The binder covers a surface made of a strand, a long exposed loop, a shorter loop and the N-terminal tail of its target, a bacterial DUF3768 domain-containing protein. All structures and binding effects here are computed rather than measured, and may be mistaken.

Target sequence: MLTTHNPAKIAALNDAARKSFSGCRVYMTPGVQALYQTQAIAARVQAYDDFNQRNDPYGEHDFGSFEFCGETIFWKIEYYDLDFQMHSLDPSDPDITARVLTIMLGHEY

Starting minibinder, 63 residues: RELFSPAFFRATLRLFDFFVKGGTKASDEKVYEYIEKMAEKYGFSEEEVEYMREMYEYIRELR

A model of the two together, with the target as the first chain:
């Protein structure tokens, strides 16, 4: 997907999915689960708002990281077609896009 | 060669990451069809399309 012609719409869809865990599939990697803090980590992901030009240069709100108990946690939203066969043709169109939110340790990315 | 657009580079980076992580089981023909659909939707030049195909083939050879 090239830079969308509406990055604000993509960011809004990503924010809504991330904050609610609705409208996306949410996965936590085995490394994250092994911290035995999944609820607290999920809450930090849902509350994440540390976007700036350096870490989010395209303004899509599709990736972030934070420190949690000495670990670096990464989260990422990926855009699939509805059959999970290929990348979505248009992440700004929820009718053709399945969102997957993955929460992982920095070395798992 | 002409300068590629920032929009094209962003899509290429997304697709590179997607393919490197094994995000699809699709055949080569499905991947090429996807690239053609992207080109039609977003107006990629023939040079940009060829670059995306070569990138995919390079990643495929690494696997």
């Amino acid at each position: 997907m090239l830079t969308t012609h509406n990055p604000a719409k993509i960011a809004a869809l990503n924010d809504a999915a991330r904050k609610s865990f609705s409208g996306c599939r949410v996965y936590m990697t085995p490394g994250v689960q092994a911290l035995y803090q999944t609820q607290a980590i999920a809450a930090r992901v849902q509350a994440y708002d540390d976007f700036n030009q350096r870490n989010d240069p395209y303004g899509e709100h599709d990736f972030g990281s934070f420190e949690f108990c000495g670990e670096t946690i990464f989260w990422k939203i990926e855009y699939y077609d509805l059959d999970f066969q290929m990348h979505s043709l248009d992440p700004s169109d929820p009718d053709i896009t399945a969102r997957v939110l993955t929460i992982m340790l920095g070395h798992e990315y | 060669r002409e300068l590629f657009s920032p929009a094209f580079f962003r899509a290429t980076l997304r697709l590179f990451d997607f393919f490197v992580k094994g995000g699809t089981k699709a055949s080569d023909e499905k991947v090429y069809e996807y690239i053609e659909k992207m080109a039609e939707k977003y107006g990629f030049s023939e040079e940009e399309v060829e670059y995306m195909r070569e990138m995919y083939e390079y990643i495929r050879e690494l696997r």

At the start, the binder's first helix carries charged residues toward target E60, D62 and K76, and sets a ring against target Y80, M86 and H87. Its connecting loop passes target Q85, and its second helix follows the target's long loop from M86 to D90. Every change is made to the binder, and each trial is compared with the working design, the best one so far.

Trial 1. Does F18->W/V31->L/M38->L affect how the binder binds the target?

Result: It seems to, as predicted binding weakens. Binder F18 rests on target Y80, M86 and H87, while V31 and M38 on the second helix meet target M86 and L89, respectively. The variant cannot be placed reliably, so crowding by the larger residues around target M86 is only a possibility.

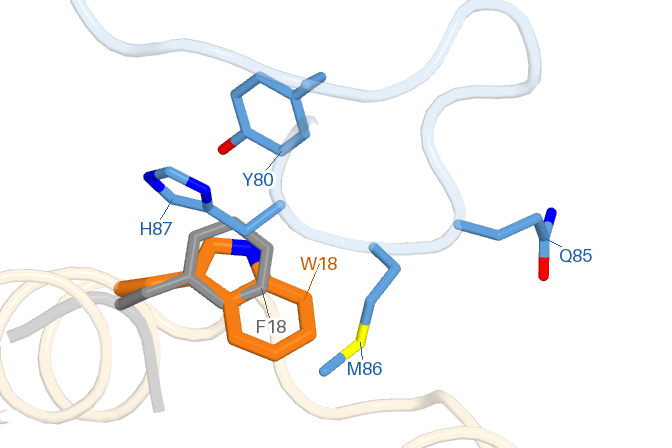
F18->W overlaid on the earlier pose, with the old side chain gray, the new one orange, and target Y80, Q85, M86 and H87 blue. Only one of the repeated predictions is pictured each time, with dashes for its possible hydrogen bonds; the text follows the consensus of the predictions, so the two can differ.

Trial 2. Is it true that R14->F/K37->L leaves binding unaffected?

Result: No, binding is predicted to drop sharply. On the first helix, R14 forms a salt bridge with target E60 and lies against target Y79 and H87, while binder K37 touches target L89. No dependable complex emerges, but phenylalanine has no polar group to offer the carboxylate, which may contribute.

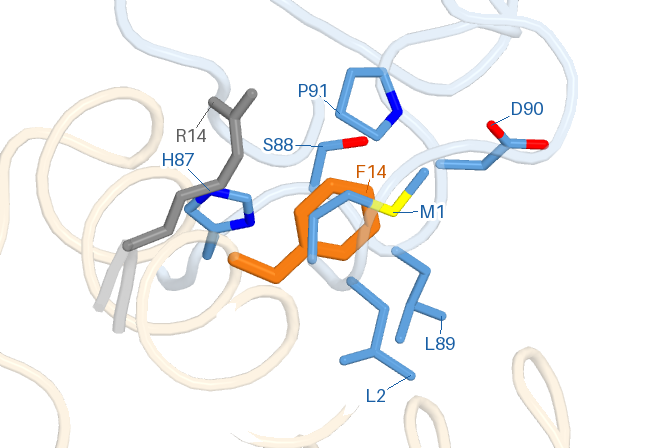
R14->F overlaid on the earlier pose, near target H87, L89 and P91.

Trial 3. Is F18->S/T24->S worth making?

Result: Probably not, since binding is predicted to fall. Serine could preserve the hydrogen bond from binder loop residue T24 to the backbone of target Q85, but is too small to replace the ring of binder F18. Lost packing is a plausible cause, though the new pose is uncertain.

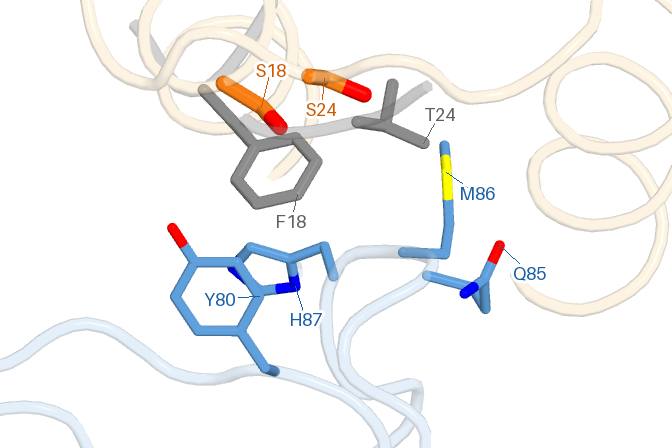
F18->S/T24->S overlaid on the earlier pose, near target Y80, Q85, M86 and H87.

Trial 4. Is the A7->T/A26->Q/Y42->W variant an improvement over the working design?

Result: Yes, it is a predicted improvement and becomes the working design. Binder position 7 trades target L2 for H5. In the binder's loop, A26 only grazes target Q85, whereas the longer glutamine hydrogen-bonds to its side chain and backbone and reaches target M86. Binder W42 keeps the hydrogen bond to the backbone of target L89 and lies on target T3 and D90 instead of M1. Any of the three changes could account for the gain.

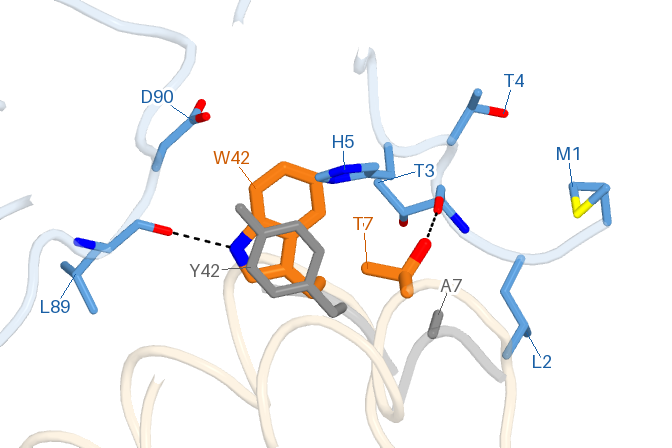
Y42->W and A7->T beside target T3, H5, L89 and D90.

Trial 5. If I introduce R14->L/K21->L, does binding go down?

Result: Yes, predicted binding drops steeply, and the binder finds no clear placement. Binder K21 only brushes target K76 and Y109, so suspicion falls on position 14, where leucine cannot replace arginine's polar link to target E60.

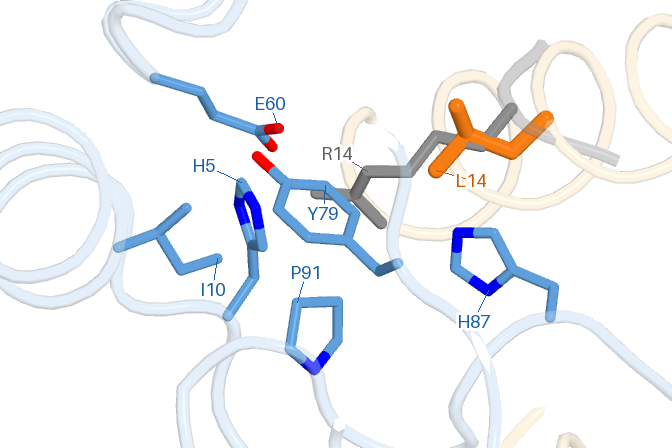
R14->L among target E60, Y79, H87 and P91.

Trial 6. Does D17->E/K37->V affect binding?

Result: It doesn't appear to in the prediction, and the working design stays. Either acid at binder position 17 pairs with target K76 while sitting near the like charge of target E78. Valine at binder position 37 still touches target L89, so both positions keep their roles.

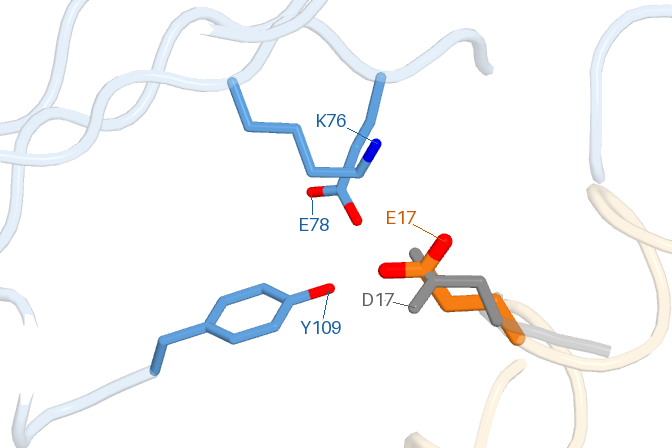
D17->E near target K76, E78 and Y109.

Trial 7. Is it true that K30->H/K37->T leaves binding unaffected?

Result: No, a large drop is predicted, with no trustworthy pose. On the second helix, K30 skims target M86 and K37 leans on target L89. Threonine may suit that leucine less than the similarly shaped but nonpolar valine does, yet these modest contacts do not explain so large a loss.

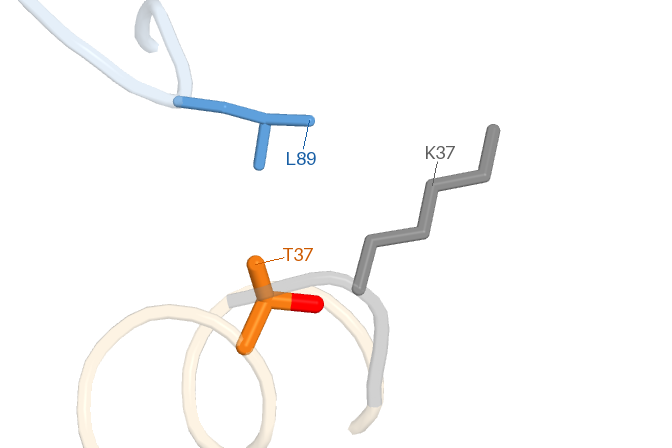
K37->T beside target L89.

Trial 8. Is R14->I/Q26->V worth making?

Result: Probably not, as weaker binding is expected. The variant's placement is unresolved, but neither new side chain can form hydrogen bonds. The likely costs are the links from binder R14 to target E60 and from binder Q26 to target Q85.

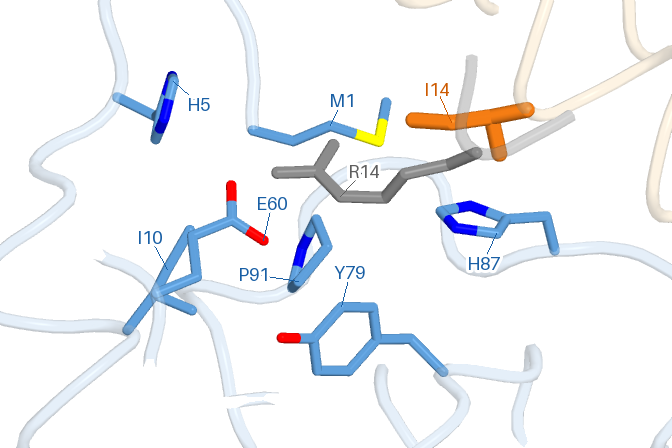
R14->I among target E60, Y79, H87 and P91.

Trial 9. Is the R14->Y/Y34->W/W42->Y variant an improvement?

Result: No, it is predicted to be a long step backward. Binder Y34 lies across target M86, H87 and L89, hydrogen-bonding to H87 and the S88 backbone, and a bulkier tryptophan may not fit there. The binder also gives up the R14 salt bridge and returns position 42 to its original ring. Without a reliable structure, the three effects cannot be separated.

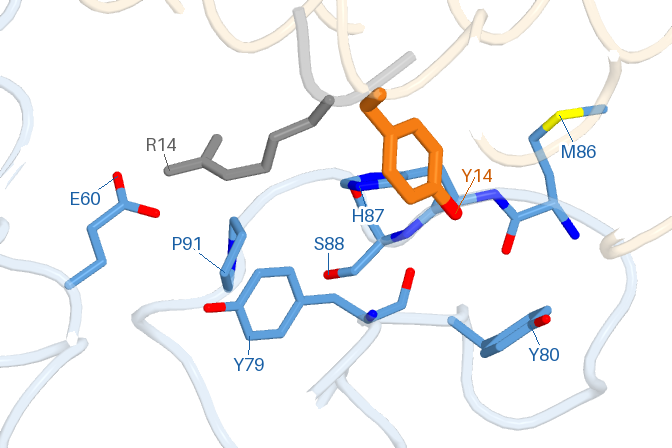
R14->Y overlaid on the earlier pose, near target E60, Y79, H87 and P91.

Trial 10. If I introduce F18->Q/Y34->V, does binding go down?

Result: Yes, computed binding falls a long way. Binder F18 and Y34 press on target M86 and H87 from different helices. No convincing pose is found, but removing both rings probably strips away much of that packing, along with the tyrosine's hydrogen bonds.

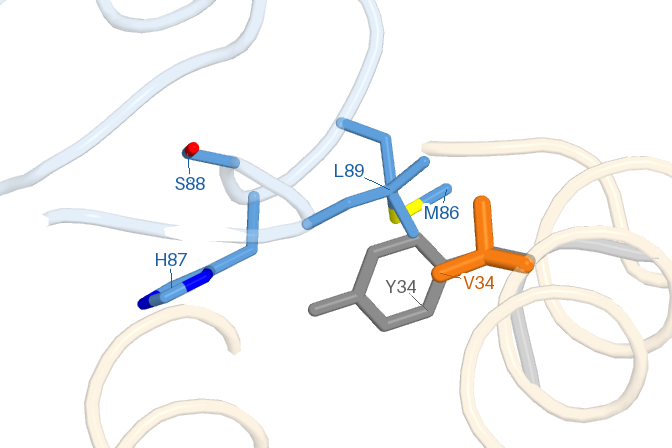
Y34->V overlaid on the earlier pose, near target M86, H87, S88 and L89.

Trial 11. Does L15->M/F18->I affect binding?

Result: It seems to, with modelled binding weakening and the pose left in doubt. Binder L15, on the first helix, touches target H87, as does binder F18. Both replacements are hydrophobic, so shape may matter: branched isoleucine may cover this patch less well than a flat ring.

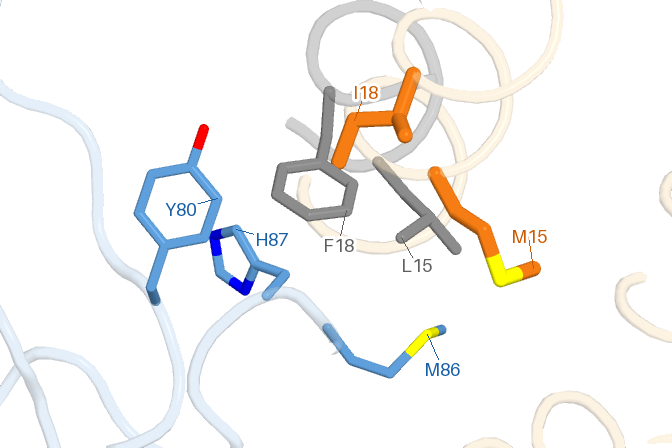
F18->I and L15->M near target Y80, M86 and H87.

Trial 12. Is it true that R14->Y/K41->Y leaves binding unaffected?

Result: No, predicted binding rises greatly, and both changes enter the working design. Binder Y14 replaces the salt bridge to target E60 with a hydrogen bond, keeps the packing on target Y79, H87 and P91, and adds H5. On the second helix, Y41 likewise swaps a salt bridge for a hydrogen bond to target D90, and reaches target I96.

Tyrosine may suit both sites because it buries a broad ring while still partnering an acid. R14->Y also appears in trial 9, which suggests that the accompanying changes matter a great deal.

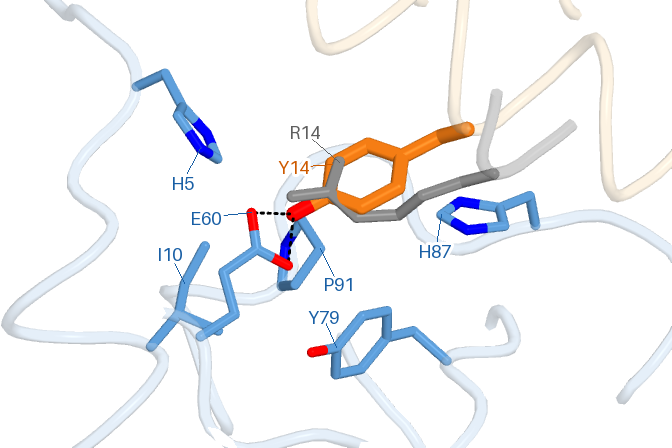
R14->Y among target H5, E60, Y79, H87 and P91.

Trial 13. Is L15->I/F19->I worth making?

Result: Probably not, because a severe loss of binding is predicted. Binder position 15 loses its touch on target H87, while position 19 has no lasting target contact before or after. The contacts explain little, though two beta-branched residues might unsettle the first helix or the binder's core.

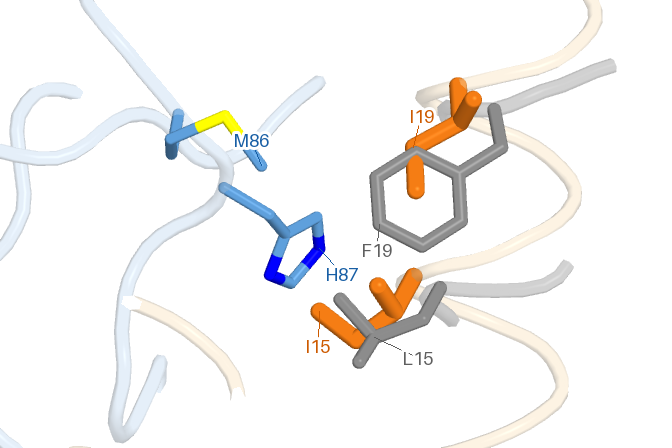
L15->I/F19->I near target M86 and H87.

Trial 14. Is the Y14->F/Q26->E variant an improvement?

Result: No, it is a major predicted setback. Without the hydroxyl, binder F14 loses the hydrogen bond to target E60 and touches only target H87 and P91. Binder E26 lets go of target Q85 and M86. This fits a need for a polar tip at position 14, but either change could be responsible.

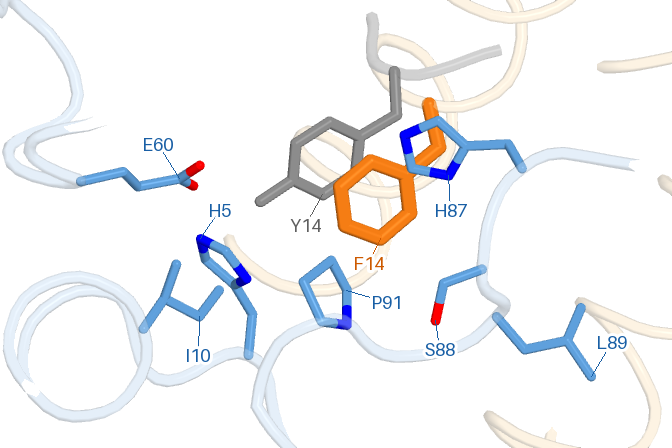
Y14->F among target H5, E60, H87 and P91.

Trial 15. If I introduce F19->L/M38->L, does binding go down?

Result: No, it is predicted to go up, and this becomes the working design. Binder position 19 still makes no persistent target contact, and position 38 still meets target L89. Elsewhere, binder K30 and K37 settle against target M86 and L89, while binder L15 and T24 lose contacts. Subtle repacking may be involved, but the contacts give no clear explanation. M38->L is also part of trial 1, so that loss may stem from its companions.

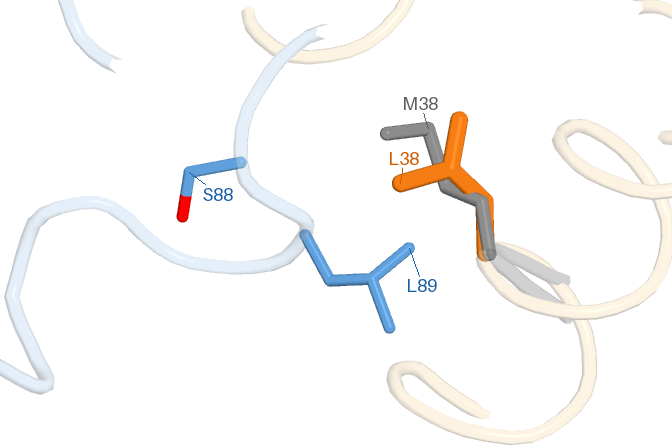
M38->L beside target S88 and L89.

Trial 16. Does L13->E/F18->M/W42->H affect binding?

Result: It seems to, as predicted binding weakens greatly. Binder M18 no longer reaches target Y80. Binder H42 hydrogen-bonds to target T3 and the L89 backbone, but lacks tryptophan's packing on target T3, T4, H5 and D90. The lost aromatic surface probably outweighs a new hydrogen bond from binder E13 to target Y58.

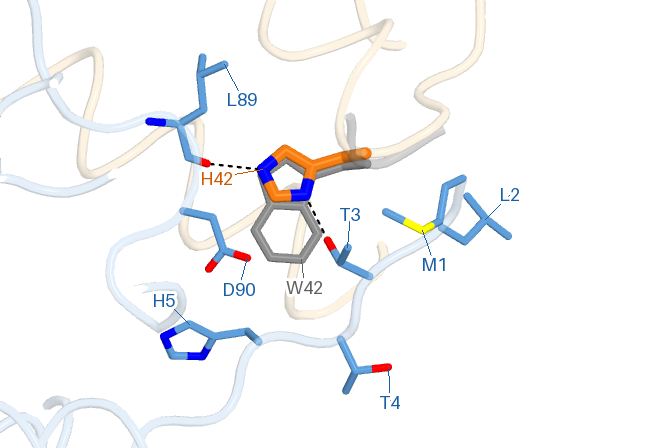
W42->H near target T3, T4, H5, L89 and D90.

Trial 17. Is it true that F18->M/Q26->L/W42->Y leaves binding unaffected?

Result: No, binding is expected to drop heavily, and no pose is well supported. The binder loses the ring at 18, the amide at 26 that bonds to the backbone of target Q85, and some ring area at 42 beside the target's tail. All three may contribute.

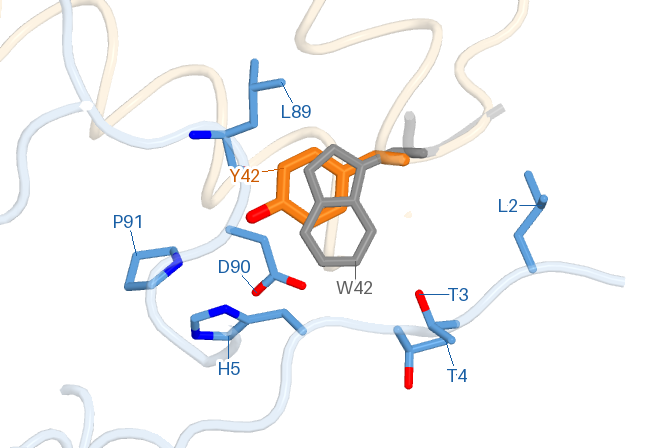
W42->Y overlaid on the earlier pose, near target T3, T4, H5, L89 and D90.

Trial 18. Is A11->Q/L13->E worth making?

Result: Not for binding, which is expected to stay about level, so the working design stands. On the first helix, Q11 merely grazes target H5 and L89, and E13 adds a hydrogen bond to target Y58 without evident benefit, perhaps because water competes for it. This tolerance points to binder positions 18 and 42 as the likelier sources of the loss in trial 16.

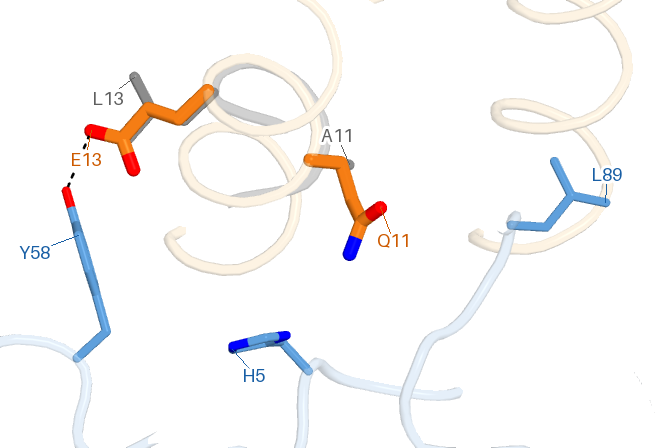
L13->E and A11->Q near target H5, Y58 and L89.

The best design overall comes from trial 15. It carries A7->T/R14->Y/F19->L/A26->Q/M38->L/K41->Y/Y42->W, has a confidently modelled interface, and is predicted to bind far better than the starting design.

Final sequence: RELFSPTFFRATLYLFDFLVKGGTKQSDEKVYEYIEKLAEYWGFSEEEVEYMREMYEYIRELR

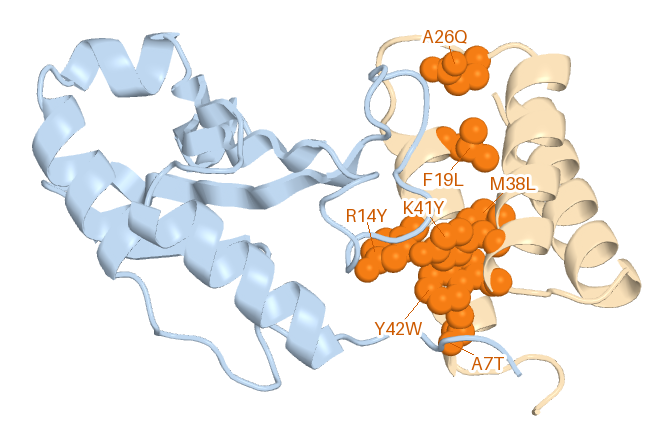
The whole final complex, with the target pale blue, the binder pale orange, and side chains that differ from the start as orange spheres.

For this target, the predictions favor aromatic side chains along the long loop, most of them also able to hydrogen-bond. Binder F18 and Y34 cover target M86 and H87. Binder Y14 and Y41 combine ring packing with hydrogen bonds to target E60 and D90, and binder W42 spans the target's tail and long loop. In support, the favored binder has R10 paired with target E60, a glutamine at 26 for the backbone of target Q85, and nonpolar surface at 37 and 38 against target L89.

The predictions disfavor variants with a purely hydrophobic residue at binder position 14, smaller rings at 42, or any of the tested replacements for F18, Q26 and Y34. They also suggest care at binder positions 15 and 19, where side-chain shape may matter despite little target contact. Because every trial combines changes, each single-position preference remains an inference.